Designing a minibinder against a bacterial ATP-binding cassette domain

How does a small protein cover aromatic and aliphatic side chains when charged ones lie right beside them? Nonpolar groups benefit from leaving water, while charges pay a price for it unless they find a partner. Our target, a bacterial ATP-binding cassette domain-containing protein, poses this problem at a site that mixes phenylalanine, tyrosine and leucine with arginine and glutamate.

Target sequence: MSDLAKTFPGHAGEEVQAVGGVSFRAHAGEVFGLLGLNGAGKTTTLRMLSTVLTPTRGTASLAGHDIREEPMKVRESIGFLSGTTGLYHRLTPRETLRFFGQFHGLEGAALDARVDLVLRTFGIEPFADQRCEKLSTGMKQKTNIGRTVVHDPAVLILDEPTSGLDVLAAQASLDFVEQCKQEGKCVVFSTHIMSEAERLCDRVAIIHEGTIRAEGTVEELRERTGRHYLEDIFRDVVLGEAKPSRG

Starting binder, 73 residues: MDIYEEFKEEVEDLIEEFEENHGKLTEEQKEILEKMFERIYNIVKDILPDGPDEEILELLMEIARDILYLIAN

Modelled complex:
């Protein structure tokens, strides 16, 4: 992506800059983490990448398709998962996967095989025929994960995939990231939880107040800052030359 | 009344409500929406061929709202 920015109208004619020009690259088989506090521009950046929000400036290319010129082809190439992703209460997980599979052009035996594979891969089979309204939070999360991947996207965009989830639902999201990496997918995910990024990410970018303040592998950032834990690196980068806190 | 015809009438009302709150859709946008609504109807009937008409219509309208906001934004 190149120079993505988003500005919203503010009070009294002022403009509020939510993202002030963000550039980074993520590759197949790579987990890229966008790290920042709430309000730093993470969600706005991911919504522009997923074509949910039009950039004020700049563009991005996902799987060879430009988000401005070919938004429908971008949507075909991506799986987007956020905390606001909902399920249709009256469908079962199997019916949900069949719906989205067909919506993305799968049919016949190919559809059936894909749905079965996703149900098995993400542990959905035991409840695949129960209406979504009856599922636990963890079962709903697994179903949302299945929905996200049923069309076999090359790129996964995950907006705070563990935020607001209990332990079991959060674990399902983390296992999903690992599975996508092992399959050679490109994963871009946002988090404000540094330990998740340290565990999962190959490369990270620290975003603060709508701009990238540091970028690299975790190891590169360790070398550059002299810090070991990503939480300490984050604090130094965000606070600039402020002295390290005691805790 | 045929459930598809009822769906189409409900969608017309949904679009009018959307336009009152968010501005007029172009004729091109409306054509895209009509094609997508027909597509979701066919998919839903394939998945739930024997579903009660009332439940099918309710599901179709939930999906239609999602699609309307996706296309119109």
């Amino acid at each position: 992506m190149s120079d993505l920015a988003k500005t919203f109208p503010g009070h009294a004619g002022e403009e509020v800059q939510a993202v002030g020009g963000v550039s980074f690259r993520a590759h197949a088989g790579e987990v890229f983490g966008l790290l920042g506090l709430n309000g730093a521009g993470k969600t706005t950046t991911l919504r522009m990448l997923s074509t949910v929000l039009t950039p004020t400036r700049g563009t991005a290319s996902l799987a060879g398709h430009d988000i401005r010129e070919e938004p429908m082809k971008v949507r075909e190439s991506i799986g987007f998962l956020s905390g606001t992703t909902g399920l249709y209460h009256r469908l079962t997980p199997r019916e949900t996967l069949r719906f989205f599979g067909q919506f993305h052009g799968l049919e016949g035996a190919a559809l059936d095989a894909r749905v079965d594979l996703v149900l098995r891969t993400f542990g959905i089979e035991p409840f695949a025929d129960q209406r979504c309204e009856k599922l636990s939070t963890g079962m709903k999360q697994k179903t949302n994960i299945g929905r996200t991947v049923v069309h076999d996207p090359a790129v996964l965009i995950l907006d705070e995939p563990t935020s607001g989830l209990d332990v079991l639902a959060a674990q399902a999201s983390l296992d999903f990231v690992e599975q996508c990496k092992q399959e050679g997918k490109c994963v871009v995910f946002s988090t404000h939880i540094m330990s998740e990024a340290e565990r999962l990410c190959d490369r990270v970018a620290i975003i603060h107040e709508g701009t990238i303040r540091a970028e690299g592998t975790v190891e590169e950032l360790r070398e550059r800052t002299g810090r070991h834990y990503l939480e300490d690196i984050f604090r130094d980068v965000v606070l600039g030359e402020a002295k390290p806190s005691r805790g | 009344m045929d459930i598809y015809e009822e769906f189409k009438e409900e969608v017309e009302d949904l679009i009018e409500e959307f336009e009152e709150n968010h501005g007029k859709l172009t004729e091109e946008q409306k054509e895209i929406l009509e094609k997508m609504f027909e597509r979701i109807y066919n998919i839903v009937k394939d998945i739930l061929p024997d579903g009660p008409d009332e439940e099918i219509l309710e599901l179709l309208m939930e999906i239609a709202r999602d699609i309307l906001y996706l296309i119109a934004n």

Every structure and binding effect described here is a computational prediction, not a measurement.

The binder meets the site with its second and third helices. Helix 2 lies along the target helix bearing Glu95, Arg98, Phe99, Gln102 and Phe103, while helix 3 reaches target Arg75, Tyr88, Arg90 and Leu91. Mutations are always in the binder, and each design is made from and compared with the working design, meaning the best so far.

1. We begin with isoleucine 67 to glutamate, in helix 3, where the isoleucine only grazes target Phe103. The mutation is predicted to be tolerated, with binding about unchanged, and the starting sequence remains the working design. Glu67 rests against Phe103, presumably through its methylene groups. With so little contact there originally, there may be little to lose.

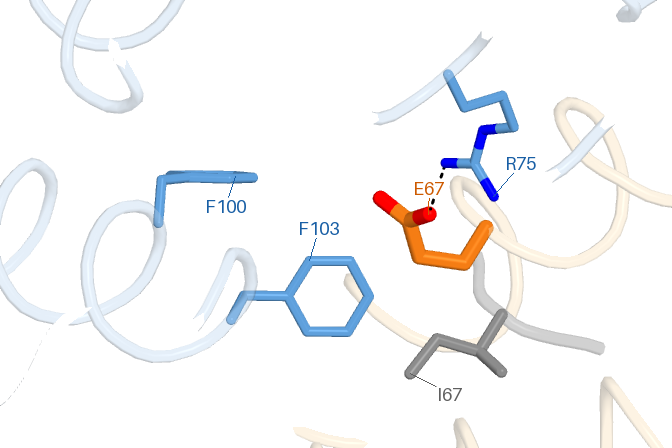
Isoleucine 67 to glutamate, with the old side chain in gray, the new one in orange, and target Arg75, Phe100 and Phe103 in blue. Each close-up shows one of several predicted models, with close polar atoms joined by dashes; a bond that most other predictions lack is treated as absent in the text.

2. This design changes glutamate 62 to glutamine and aspartate 66 to asparagine. Both helix 3 acids lie against target Tyr88, and Asp66 also hydrogen bonds to it. The modelled interaction gets much weaker, and neither mutation is kept. Gln62 still touches the tyrosine, while Asn66 keeps the hydrogen bond but loses the packing. A neutral amide generally accepts a hydrogen bond less strongly than a carboxylate, which may contribute, though either mutation could be responsible.

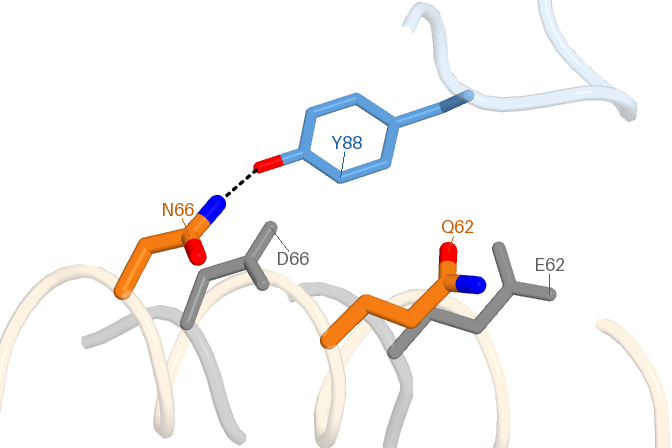
Glutamate 62 to glutamine and aspartate 66 to asparagine, beside target Tyr88.

3. Near the end of helix 3, we change leucine 70 to tryptophan. The leucine leans on target Arg75. This mutation is predicted to strengthen binding, and it enters the working design. Trp70 touches target Met72 and Phe103 as well as Arg75, and its backbone hydrogen bonds to that arginine. The broad indole ring probably covers surface that leucine cannot reach.

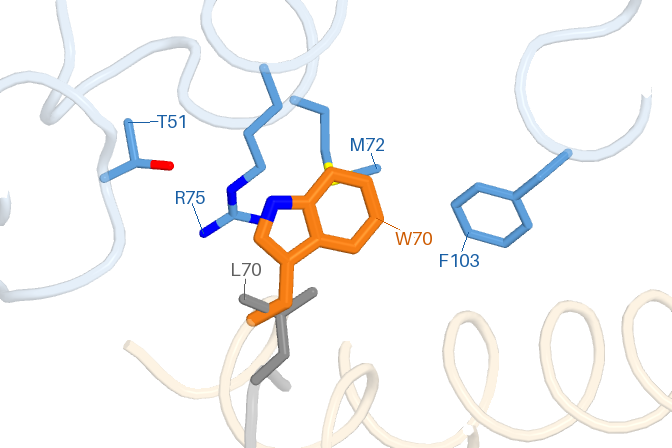
Leucine 70 to tryptophan, with target Thr51, Met72, Arg75 and Phe103.

4. Here methionine 36 to glutamine, in helix 2, accompanies leucine 48 to lysine, in the following loop. Met36 contacts target Phe103, and Leu48 contacts target Leu91. The predicted effect is positive, so both are carried forward. Each new residue keeps its predecessor's contact, and Lys48 also lies against target Glu95 and forms a salt bridge with it. Binder Asp46 regains the bridge to target Arg98 that it had at the start. Lysine plausibly suits this spot by offering both a hydrocarbon stem and a charged tip, but its share cannot be separated from that of Gln36.

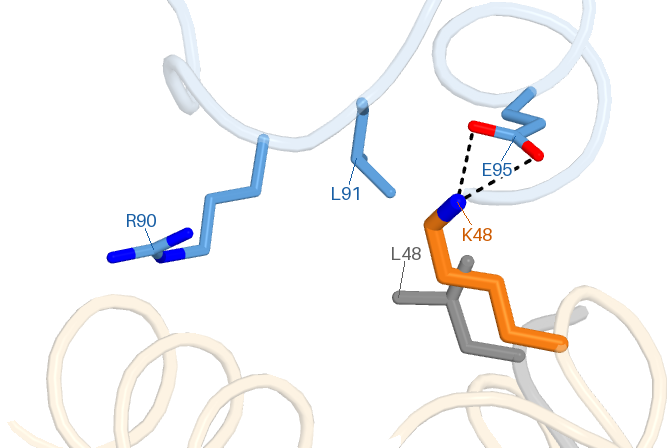
Leucine 48 to lysine, near target Arg90, Leu91 and Glu95.

5. Next come arginine 39 to lysine and lysine 48 to leucine. Arg39, in helix 2, rests on target Phe103 and hydrogen bonds to the backbone of Gln102 and Phe103; Lys48 touches target Leu91 and pairs with Glu95. Together the mutations are expected to hurt, and the working design stands. Lys39 keeps only the Phe103 interactions, Leu48 merely brushes its target neighbours, and the salt bridges to target Glu95 and Arg98 disappear. The cost may come from those lost pairs, from giving up arginine's wider hydrogen bonding group, or from both.

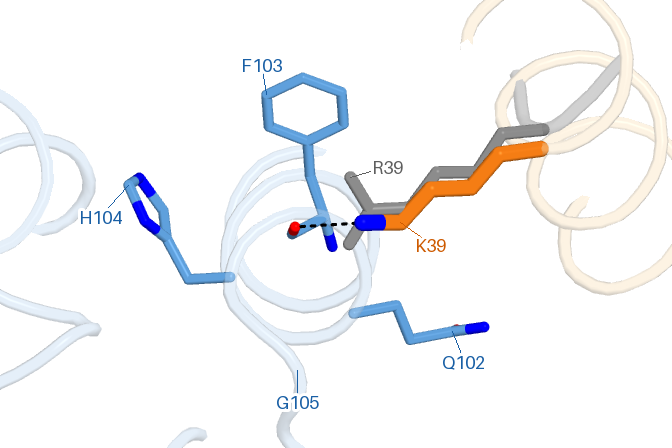
Arginine 39 to lysine, alongside target Gln102, Phe103, His104 and Gly105.

6. Now consider glutamine 36 to glycine with lysine 48 to arginine. Gln36 sits against target Phe103, and Lys48 against target Leu91 and Glu95. The pair is predicted to be very damaging and is dropped. Gly36 has no lasting contact with the target. Arg48 keeps the Glu95 salt bridge and hydrogen bonds to the backbone of target Arg90, but comes close to the positive charge of target Arg131. Repulsion, lost packing and glycine's tendency to loosen a helix are all possible causes.

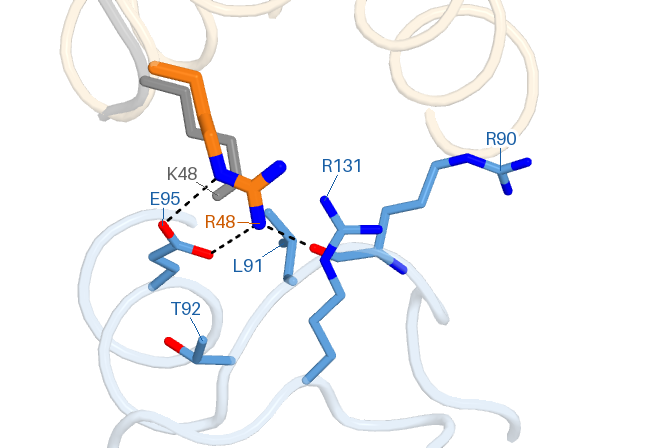
Lysine 48 to arginine, among target Arg90, Leu91, Glu95 and Arg131.

7. In helix 2, we combine arginine 39 to glutamine with isoleucine 43 to threonine. Arg39 engages target Gln102 and Phe103, and Ile43 fits against both of these and Phe99. Predicted binding weakens sharply, so the working design is unchanged. Gln39 loses the hydrogen bond to the Phe103 backbone, and Thr43 no longer reaches that residue. Binder Ile40 and Val44 also lose touch with target Phe103 and Phe99, respectively, suggesting that the helix as a whole sits less snugly on the rings.

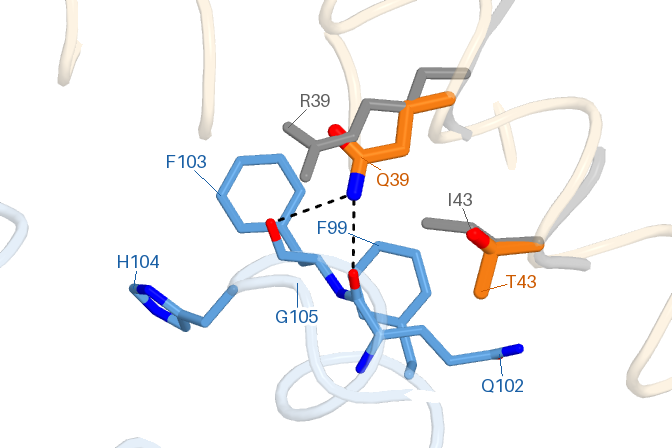
Arginine 39 to glutamine and isoleucine 43 to threonine, facing target Phe99, Gln102 and Phe103.

8. This design applies isoleucine 67 to glutamate to the current working design, in which Ile67 lies against target Phe103. The modelled interaction gets stronger, and the mutation is kept. Glu67 retains that contact and forms a salt bridge with target Arg75, which it lacks in design 1. Elsewhere, binder Pro49 meets target Leu91, the backbone of binder Asp50 hydrogen bonds to target Arg131, and binder Trp70 hydrogen bonds to target Thr51. In exchange, binder Ile40 leaves target Phe99, binder Lys48 leaves target Leu91, and binder Asp46 loses its bridge to target Arg98. Perhaps Trp70 now helps position Arg75 for the glutamate, although positions 36 and 48 have changed too. The value of a mutation can depend on the sequence around it.

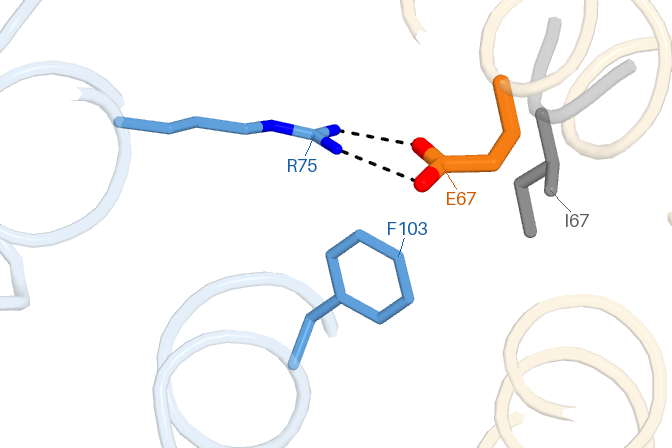
Isoleucine 67 to glutamate, with target Arg75 and Phe103.

9. We turn to leucine 59 to glycine, at a helix 3 position that touches target Tyr88 and Leu91. The predicted effect is strongly negative, and leucine stays. The binder can no longer be placed reliably on the target, so its contacts are unknown. Removing the side chain probably leaves a gap in the nonpolar packing and makes the helix less stable.

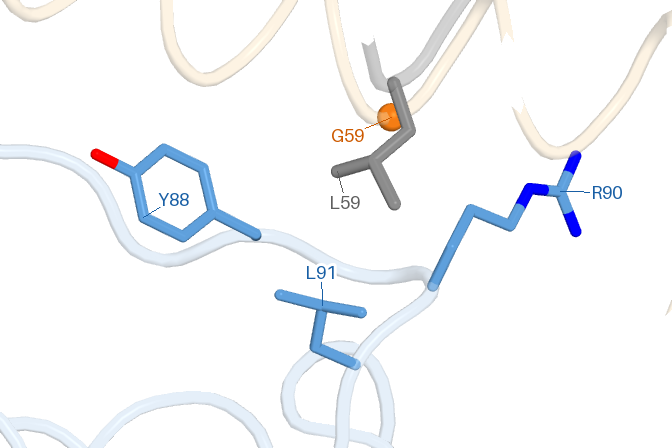
Leucine 59 to glycine, near target Tyr88, Arg90 and Leu91.

10. The mutation here is tryptophan 70 to glutamine. Trp70 currently hydrogen bonds to target Thr51 and lies against Val52 and Arg75. The change is predicted to weaken binding and is not kept. Gln70 touches only Arg75, making a backbone hydrogen bond to it. Binder Lys48 recovers a salt bridge with target Glu95, but binder Pro49 and Asp50 lose their target contacts. Like leucine, glutamine seems too small to replace the indole.

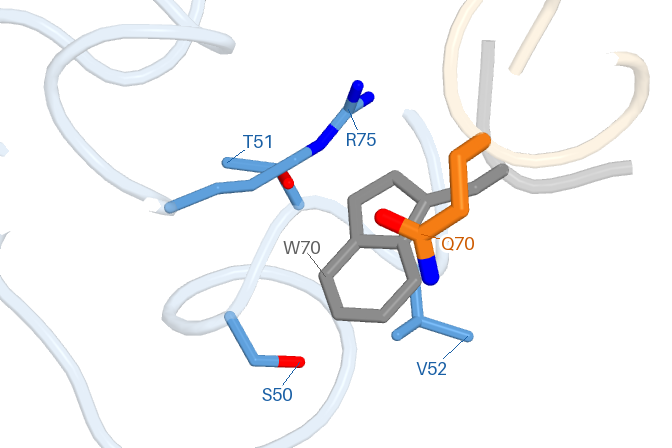
Tryptophan 70 to glutamine, beside target Ser50, Thr51, Val52 and Arg75.

11. Isoleucine 43 to tyrosine is paired with tyrosine 69 to alanine. Ile43 contacts target Phe99, Gln102 and Phe103, whereas Tyr69, in helix 3, has no regular partner on the target. The combination is expected to hurt greatly and is set aside. No dependable bound arrangement emerges. Crowding by the larger ring at position 43 is a reasonable guess, but an effect of Ala69 on the binder itself cannot be excluded.

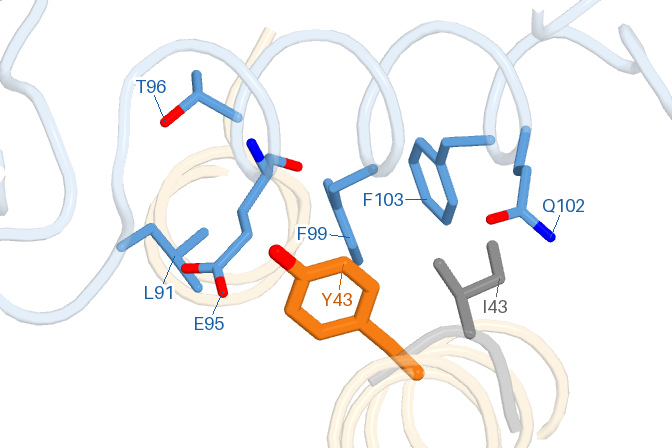
Isoleucine 43 to tyrosine, overlaid on the working design's pose, with target residues including Phe99, Gln102 and Phe103.

12. One turn farther along helix 2, we change isoleucine 47 to lysine. Ile47 nestles against target Glu95, Arg98 and Phe99. The modelled interaction gets far weaker, and isoleucine is retained. The position of the binder is too uncertain for contacts to be read. Although Glu95 offers an opposite charge, lysine would probably bring its own charge near Arg98 and cover Phe99 poorly.

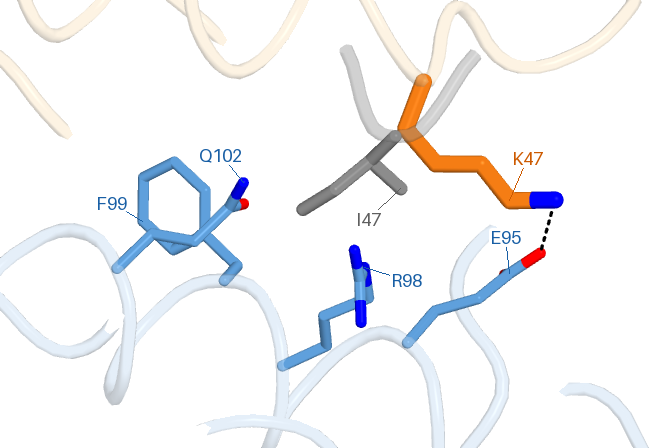
Isoleucine 47 to lysine, with target Glu95, Arg98, Phe99 and Gln102.

13. In helix 3, isoleucine 63 to tyrosine replaces a residue that spans target Tyr88 and Phe99. This is predicted to be highly damaging, leaving the working design as it is. Tyr63 contacts target Leu91, Phe99 and Phe100 but not Tyr88, and binder Asp66 also stops packing against Tyr88. In the binder's loop, Lys48 gains contacts while Pro49 and Asp50 lose theirs. The bulky ring likely shifts the fit, so that its new contacts come at the expense of more useful ones.

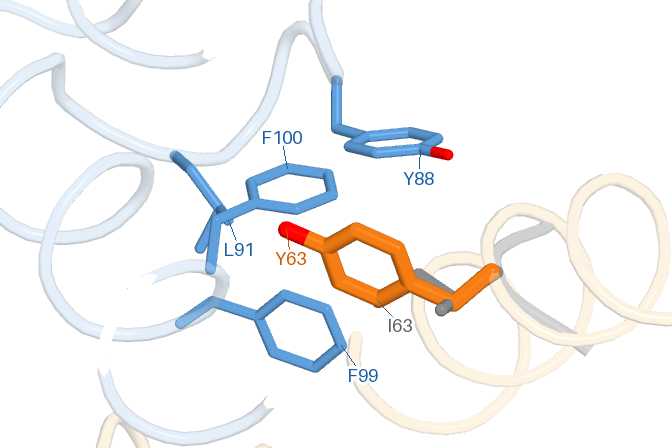
Isoleucine 63 to tyrosine, among target Tyr88, Leu91, Phe99 and Phe100.

14. This design joins aspartate 50 to phenylalanine, in the loop, with glutamate 67 to isoleucine. The Asp50 backbone hydrogen bonds to target Arg131, and Glu67 pairs with target Arg75 while touching Phe103. A large loss of binding is predicted, and neither mutation goes forward. Phe50 finds no stable contact, and Ile67 keeps only Phe103. Binder Pro49 and Trp70 lose contacts, while binder Ile40, Asp46 and Lys48 regain some. This largely reverses the rearrangement of design 8, which may explain part of the loss, and an exposed phenylalanine could add to it.

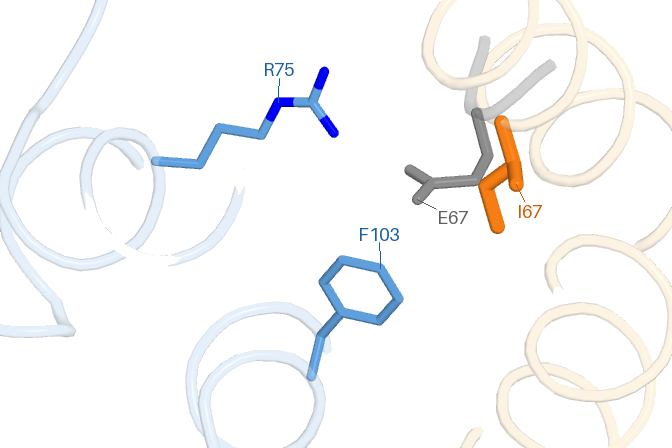
Glutamate 67 to isoleucine, next to target Arg75 and Phe103.

15. Back in helix 2, we change isoleucine 40 to methionine. Ile40 rests on target Phe103. The predicted effect is strongly negative, and the mutation is discarded. Met40 touches the same ring, so the contacts do not explain the result. The more flexible, unbranched side chain may simply fit less well.

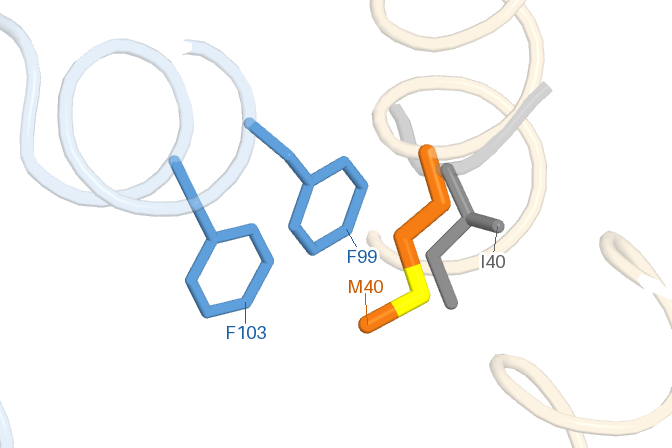
Isoleucine 40 to methionine, facing target Phe99 and Phe103.

Design 8 is the best overall. It carries methionine 36 to glutamine, leucine 48 to lysine, isoleucine 67 to glutamate and leucine 70 to tryptophan. Its interface is modelled with confidence, and it is predicted to bind much better than the starting design.

Final sequence: MDIYEEFKEEVEDLIEEFEENHGKLTEEQKEILEKQFERIYNIVKDIKPDGPDEEILELLMEIARDELYWIAN

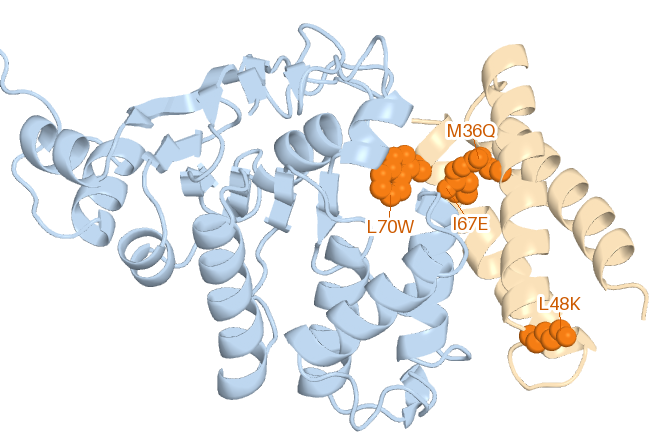
The whole final complex, with the target in pale blue, the binder in pale orange, and side chains that differ from the start as orange spheres.

What does this target want from a binder? The predictions favor a core of branched aliphatic side chains: binder Ile40, Ile43 and Ile47 over the patch formed by target Phe99 and Phe103, and binder Leu59 and Ile63 against target Tyr88. Every design that alters one of these fares much worse in the modelling, although position 43 is never changed alone.

Around that core, they favor a large aromatic residue at binder position 70 and, in a design that has it, a glutamate at 67 to pair with target Arg75. Paired mutations give less direct support for keeping binder Arg39 against the target backbone, acids at 62 and 66 beside target Tyr88, and binder Gln36 together with Lys48, though that lysine makes no steady contact in the final model. The predictions argue against glycine in the contacting helices, against bulky rings or charge in the aliphatic core and, more tentatively, against a positive charge close to target Arg131.